Designing a nanobody against a DUF2835 family protein

The chemical problem at this site is to satisfy several kinds of surface at once. A strand offers backbone groups that need hydrogen-bond partners, nonpolar side chains lie among polar ones, and a neighbouring helix carries both positive and negative charge. A binder has to repay the cost of displacing water from each. The target is a DUF2835 family protein from Gammaproteobacteria, possibly a single domain of it, and the binder is a nanobody of 122 residues.

Target sequence: MSNPGPAVSSIDVRLSIPAQEYLRLYQSGVANVSAVAVDGRRVQFPSRALRPFVTHQGVVGMFRLYLDEDNRLVNLVRV

Starting nanobody: QVQLQESGGGLVQPGGSLTLSCAASGYTSSIVAMGWFRQAPGKENEGVAAIITADGYTTYADSVKGRFTISRDNAKDTVYLRMNSLKPEDTAIYYCASLSLDRSTRTLTIYWGQGTQVTVSS

Predicted starting complex, target first:
């Protein structure tokens, strides 16, 4: 039995959002990011979750998404 | 949906040059940026270079500035990565990526190619 608060799975995704495009994300009202995970599944998550990882290069690297049983994002970390 | 096809990888000696290309097909009018990633064994994934469709703005990883150049053929939805002064540290699988914007769902979608191997060794 899964607890909706804690994570029950994780998915690794590779992201490459240039800094200039990340600014457009905020200015244009983009709400979601969709990417294919390492395991081949397509995942969609709120764009605001990437905010702590923005650098002068944008949002770049491998990220781990922790999901609850409803596939809602519980946490996101850079790995 | 967007499909990406990389080409141009191979074996090259240190100091040599190589040009990768990535052709986009499908719903390419949605593409707002394209770029390159690389993954070397035992290393973290690294963004290499990117170009913004609207204005041609480019960015580069510090490790490749001055040696690599990204460019785009607007008529063909194709980007190129010209790699000069190659070093053994540049050895990796290079992946093309694109960003597509769907304004109706307010969703930015990332598409990846299959990757092309670049090996720099004597």
């Amino acid at each position: 039995m899964s607890n909706p608060g804690p994570a029950v799975s994780s998915i690794d995704v590779r992201l490459s959002i240039p800094a200039q495009e990340y600014l457009r994300l905020y200015q244009s009202g983009v709400a979601n990011v969709s990417a294919v995970a390492v395991d081949g599944r397509r995942v969609q998550f709120p764009s605001r979750a990437l905010r702590p990882f923005v650098t002068h290069q944008g949002v770049v690297g491998m990220f781990r998404l922790y999901l609850d049983e409803d596939n809602r994002l519980v946490n996101l970390v850079r790995v | 949906q967007v499909q990406l096809q990389e080409s141009g990888g191979g074996l090259v000696q240190p100091g040599g040059s190589l040009t990768l290309s990535c052709a986009a097909s499908g719903y390419t009018s949605s593409i707002v940026a394209m770029g390159w990633f690389r993954q070397a064994p035992g290393k973290e994934n690294e963004g290499v270079a990117a170009i913004i469709t609207a204005d041609g703005y480019t960015t580069y990883a510090d490790s490749v500035k001055g040696r690599f150049t990204i460019s785009r053929d607007n008529a063909k939805d194709t980007v190129y990565l010209r790699m000069n002064s190659l070093k053994p540290e540049d050895t990796a699988i290079y992946y093309c990526a694109s960003l597509s914007l769907d304004r109706s769902t307010r969703t930015l979608t990332i598409y990846w190619g299959q990757g092309t191997q670049v090996t720099v060794s004597s």

Residues are numbered sequentially along each chain, without an antibody numbering scheme. Every structure and every change in binding described here comes from a model's prediction, and none from an experiment.

At the start, the nanobody's CDR3 loop runs alongside a target strand. Its Arg106, Leu108 and Ile110 form backbone hydrogen bonds with target Ala31, Asn32 and Ser34. CDR1 and CDR2 meet the target around Pro18, Gln20 and Glu21, where the helix begins, while framework residues such as Phe37 and Trp112 lie against the strand bearing target Arg14. Each design is made from the best one so far, called the incumbent, and compared with it.

1. The replacement T107P, in CDR3, is predicted to destabilize the complex. The binder's Thr107 rests against target Asn32, between two residues that pair with the target's backbone. With proline there, the model finds no reliable binding arrangement, so the new contacts are unknown. Proline's ring restricts the backbone and probably suits this extended segment poorly. The starting design remains the incumbent.

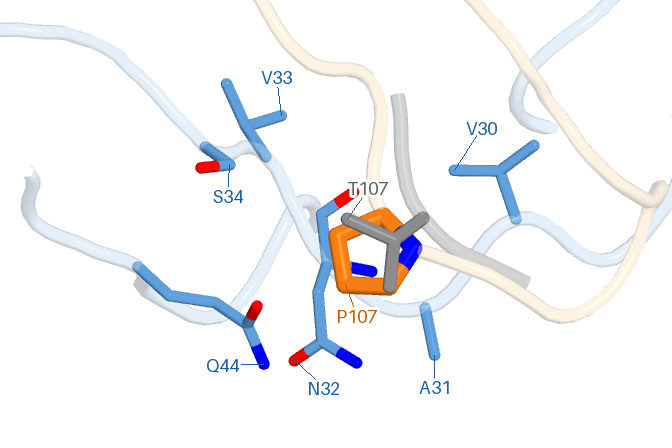
T107P laid onto the earlier design's pose near target Ala31, Asn32 and Ser34, with the old side chain gray, the new one orange and target residues blue, as in all the close-ups. Only one of the repeated predictions is pictured each time, with dashes for its possible hydrogen bonds; the text follows the consensus of the predictions, so the two can differ.

2. With I52Y, in CDR2, the nanobody is less likely to bind, by the model. Its Ile52 sits against target Pro18, Gln20 and Glu21, whereas the tyrosine design cannot be placed with confidence. A broad, rigid ring may be hard to fit at the start of the helix, although no dependable structure is available to confirm this. Ile52 stays.

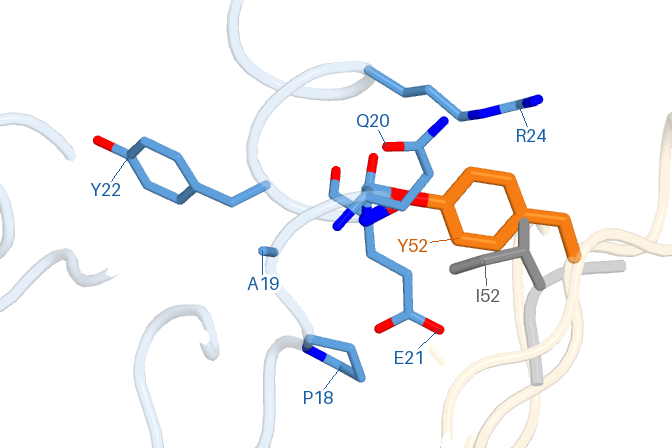
I52Y beside target Pro18, Gln20, Glu21 and Arg24.

3. A design combining T107L and I110A, both in CDR3, underperforms in silico. In the incumbent, Thr107 touches target Asn32, and Ile110 lies against target Leu15 and Ala35 while its backbone pairs with Ser34. How the new design would dock is uncertain. Alanine gives up much nonpolar surface, and leucine removes a hydroxyl next to a polar target residue. Either could be responsible, and neither is kept.

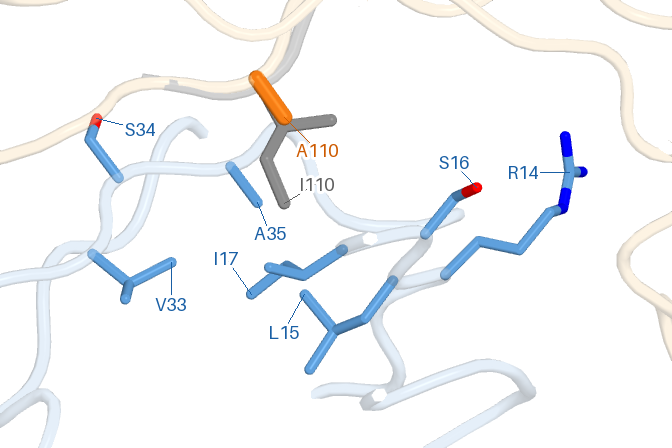
I110A laid onto the earlier design's pose, near target Leu15, Ile17, Ser34 and Ala35.

4. Predicted affinity is higher with I52R. Isoleucine's contacts with target Pro18, Gln20 and Glu21 give way to an arginine close to target Arg24, a pairing of like charges that would normally be unfavorable. Elsewhere, the binder's Trp112 gains contact with target Ser16, while its Val32 loses target Glu21 and its Leu99 loses target Ile17. These contacts do not readily explain the gain. A flexible, charged side chain may suit this polar patch better than isoleucine or tyrosine does. This design becomes the incumbent.

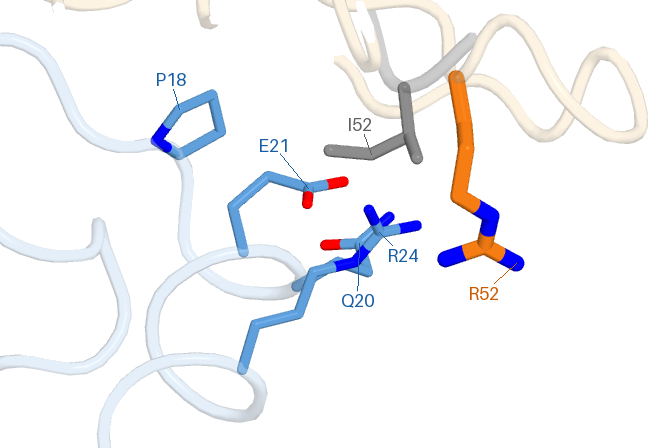
I52R among target Pro18, Gln20, Glu21 and Arg24.

5. Y57F, in CDR2, leaves predicted affinity about the same. The replacement removes only a hydroxyl group, and the binder's ring lies against target Gln20 with or without it. The hydroxyl seems to contribute little in this pose, and the incumbent keeps Tyr57.

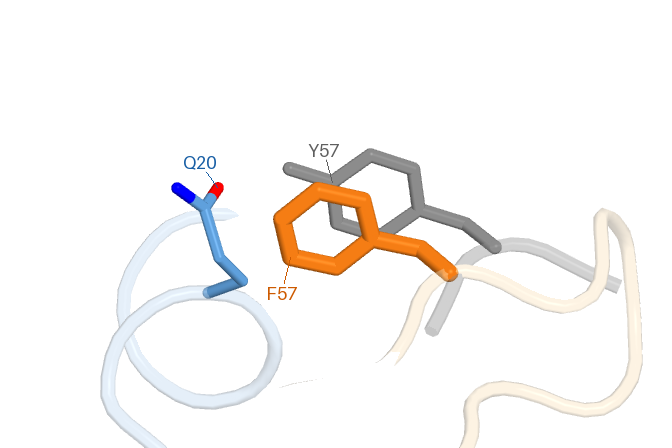
Y57F next to target Gln20.

6. The CDR3 replacement I110F is predicted to stabilize the complex greatly. In the incumbent, Ile110 touches target Leu15 and Ile17. Phenylalanine spreads across Arg14, Leu15 and Ser16 and preserves the backbone pairing with Ser34. Its broad face plausibly covers this strand more fully than a branched aliphatic group can.

The rest of the interface shifts too. The binder's Arg52 forms a salt bridge with target Glu21, and its Phe37 gains target Arg14 while leaving Val60. Binder Leu99 loses contact with target Glu21, and Trp112 loses its hydrogen bond to the Arg14 backbone. Some of the benefit may therefore arise away from the ring. Phe110 is carried forward.

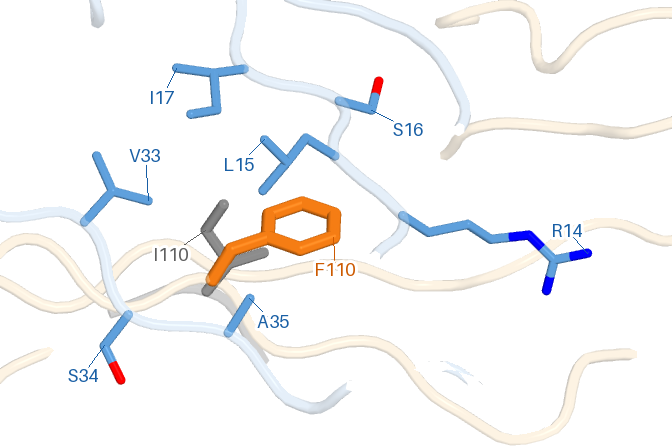
I110F with target Arg14, Leu15, Ser16, Ile17 and Ser34.

7. Made on this new incumbent, Y57F is expected neither to help nor to hurt appreciably. Both rings again rest on target Gln20, so the shifts elsewhere do not appear to have made the binder's hydroxyl important. Tyr57 remains.

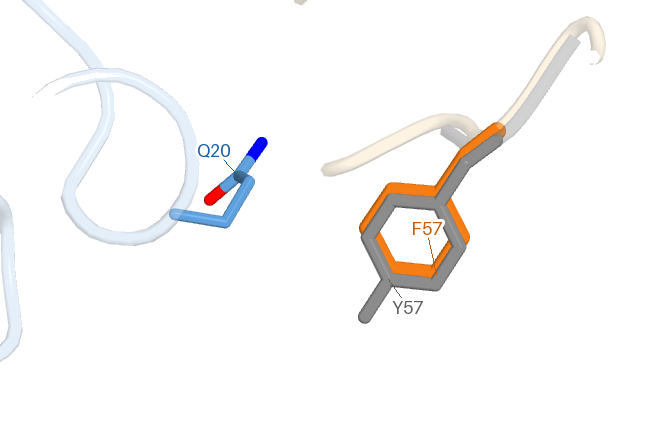
Y57F alongside target Gln20.

8. T107D makes the nanobody far less likely to bind, by the model. Threonine's contact with target Asn32 cannot be compared with that of aspartate, because no trustworthy pose emerges. Threonine branches at its beta carbon and favors extended strands, whereas aspartate, like proline, is a poor strand former. Aspartate also brings a charge that is costly to strip of water. Disturbed strand pairing is thus a reasonable inference, and Thr107 is retained.

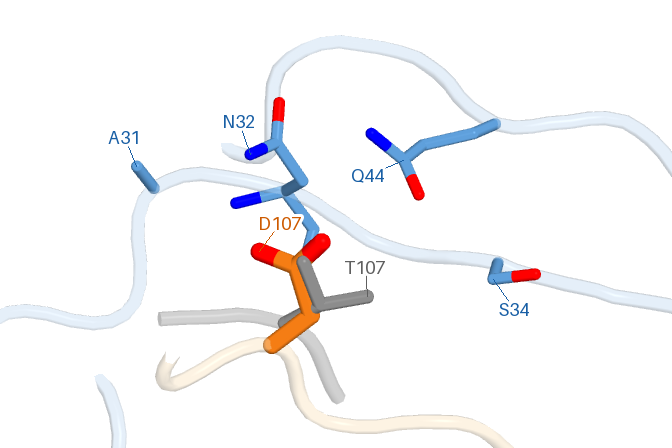
T107D laid onto the earlier design's pose, near target Asn32, Ser34 and Gln44.

9. In silico, T109V performs about as well as the incumbent. Valine has nearly the shape of threonine, with a methyl in place of the hydroxyl, and either one touches target Ser34 from this CDR3 position. The binder's Thr107 also picks up contact with target Val33, to no evident advantage. Position 109 seems not to need its hydroxyl, but the replacement is not adopted.

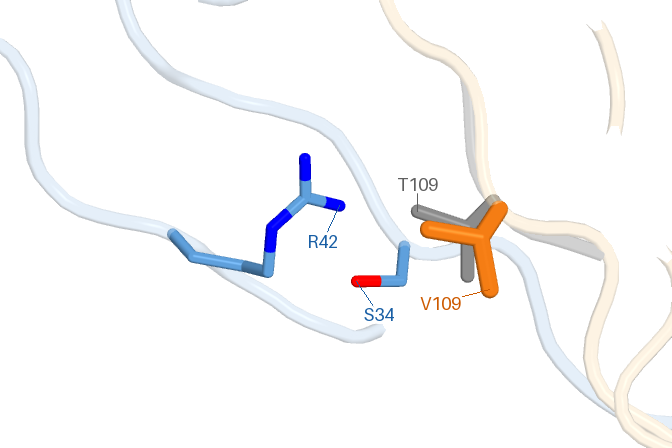
T109V near target Ser34 and Arg42.

10. A33V, in CDR1, is expected to help. The binder's residue 33 touches target Glu21 both before and after. Meanwhile, binder Ala50 loses contact with target Pro18, and Arg52 no longer lies as closely against Glu21, although their salt bridge persists. Valine's extra methyl groups may fill space beside the glutamate's hydrocarbon stem, but the contacts alone do not account for the improvement. Val33 joins the incumbent.

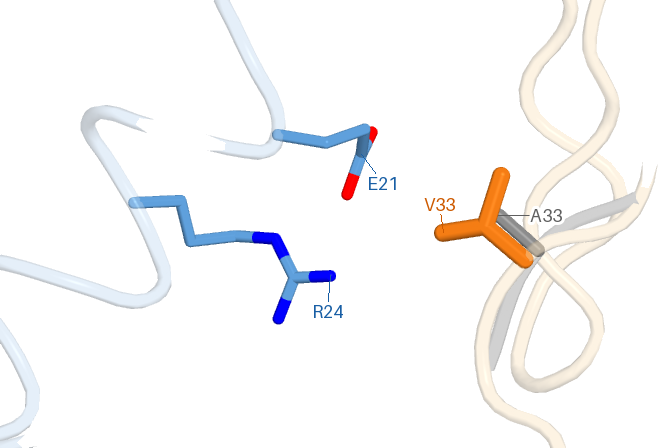
A33V beside target Glu21 and Arg24.

11. With Val33 in place, Y57F yields essentially unchanged predicted affinity. Here the binder's Tyr57 makes a hydrogen bond to target Gln20, which phenylalanine loses while keeping the ring contact. A hydrogen bond near solvent often earns little, because water can satisfy both partners, and that may be the case here. The incumbent stands.

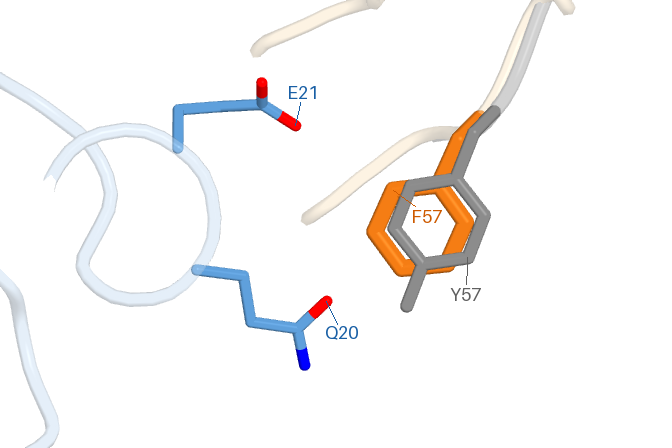
Y57F with target Gln20 and Glu21.

12. Predicted affinity is much lower with F110L. Leucine keeps the backbone pairing with target Ser34 and the contact with Leu15, but does not reach Arg14 or Ser16. The binder's Trp112 also loses its contact with Arg14. Since isoleucine and leucine both fall well short of phenylalanine, hydrophobicity alone seems insufficient, and the ring's size and flatness probably matter. Phe110 stays.

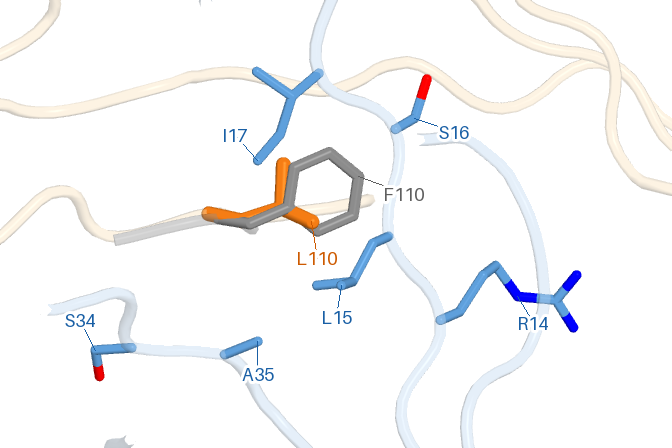
F110L against target Arg14, Leu15, Ser16 and Ser34.

13. The design carrying V32T, in CDR1, underperforms the incumbent in silico. The binder's Val32 only grazes target Leu25, and threonine makes similarly faint contact with target Arg24. Such marginal contacts explain little. The added polarity might instead disturb the nanobody's own loop. Val32 is kept.

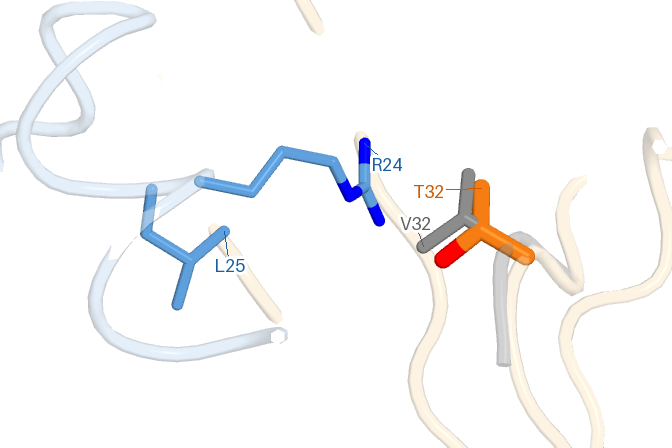
V32T near target Arg24 and Leu25.

14. Together, the CDR3 replacements L108I and Y111L are predicted to stabilize the complex. The side chain at 108 moves from target Leu25 to Val30 and Val33, while its backbone stays paired with Asn32 and Ser34. Position 111 remains peripheral, with tyrosine brushing target Arg42 and leucine brushing Val36 and Arg42. The binder's Thr107 gains a hydrogen bond to target Asn32, and its Arg52 eases away from target Arg24. Isoleucine's preference for strands could favor the pairing, but neither replacement is tested alone, so the credit cannot be divided. Both enter the incumbent.

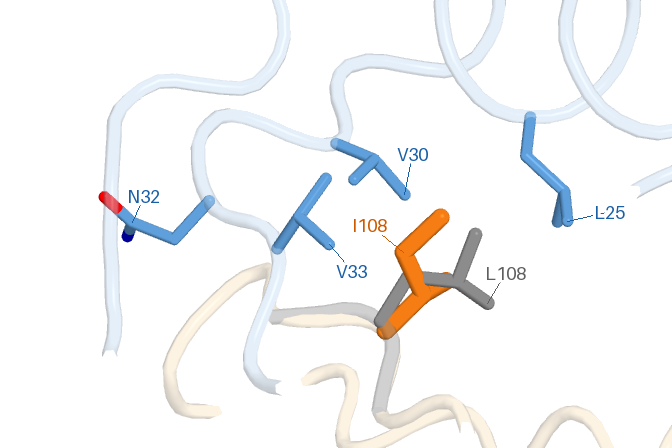
L108I among target Leu25, Val30, Asn32 and Val33.

15. Y57H is predicted to leave the stability of the complex about where it is. The binder's Tyr57 lies against target Gln20 and hydrogen-bonds to it, whereas the smaller histidine scarcely reaches it. As with phenylalanine, weakening this interaction costs little, which suggests that it bears little of the load. Tyr57 is retained.

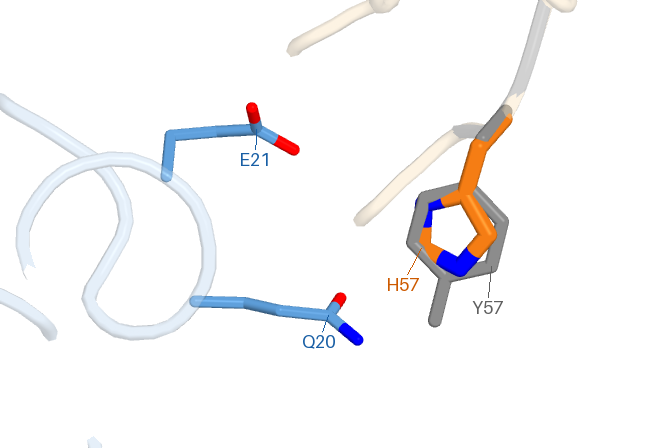
Y57H near target Gln20 and Glu21.

16. Combining Y57D with I108V is expected to hurt. Aspartate trades tyrosine's interactions with target Gln20 for a salt bridge with target Arg24. Valine keeps the backbone pairing and the contacts with target Val30 and Val33, and also touches Leu25, but the binder's Thr107 loses its hydrogen bond to target Asn32. The loss could reflect the cost of desolvating aspartate, the smaller side chain at 108, or both. A new salt bridge evidently does not guarantee a better prediction, and neither replacement is kept.

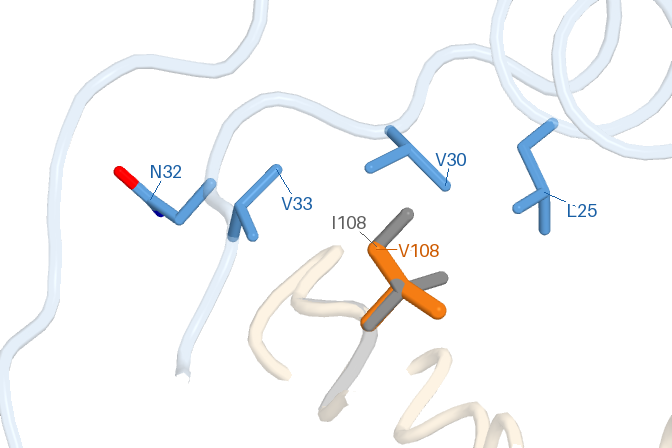
I108V among target Leu25, Val30, Asn32 and Val33.

The best design overall is the one from step 14, which carries A33V, I52R, L108I, I110F and Y111L. Its predicted affinity is far higher than that of the starting nanobody, and its interface is modelled with confidence.

Final nanobody: QVQLQESGGGLVQPGGSLTLSCAASGYTSSIVVMGWFRQAPGKENEGVAAIRTADGYTTYADSVKGRFTISRDNAKDTVYLRMNSLKPEDTAIYYCASLSLDRSTRTITFLWGQGTQVTVSS

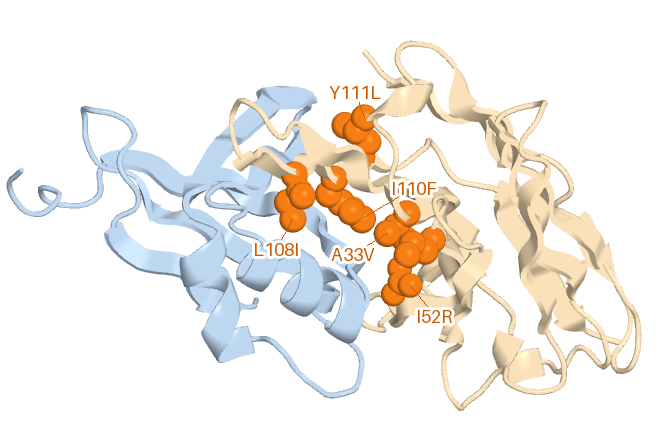
The whole final complex, with the target pale blue, the binder pale orange and the side chains that differ from the start shown as orange spheres.

Against this target, the predictions favor a CDR3 that pairs as a strand, through binder residues 106, 108 and 110, with target Ala31, Asn32 and Ser34. The clearest side-chain preference is for phenylalanine at 110, covering target Arg14 through Ile17. Threonine at 107 suits target Asn32, and isoleucine at 108 fits against target Val30 and Val33, though its benefit is seen only together with Leu111. In the final model, the framework's Phe37, Gln39, Tyr95 and Trp112 also gather around target Arg14, but these positions are untested.

At the helix, the predictions favor valine at binder position 33 and arginine at 52, both engaging target Glu21. There is more freedom at 57, which tolerates tyrosine, phenylalanine or histidine, and at 109, which accepts threonine or valine. They disfavor proline or aspartate at 107, aliphatic side chains in place of Phe110, tyrosine at 52 and threonine at 32. The combinations of Leu107 with Ala110 and of Asp57 with Val108 are also predicted to weaken binding, although the share due to each replacement is unknown.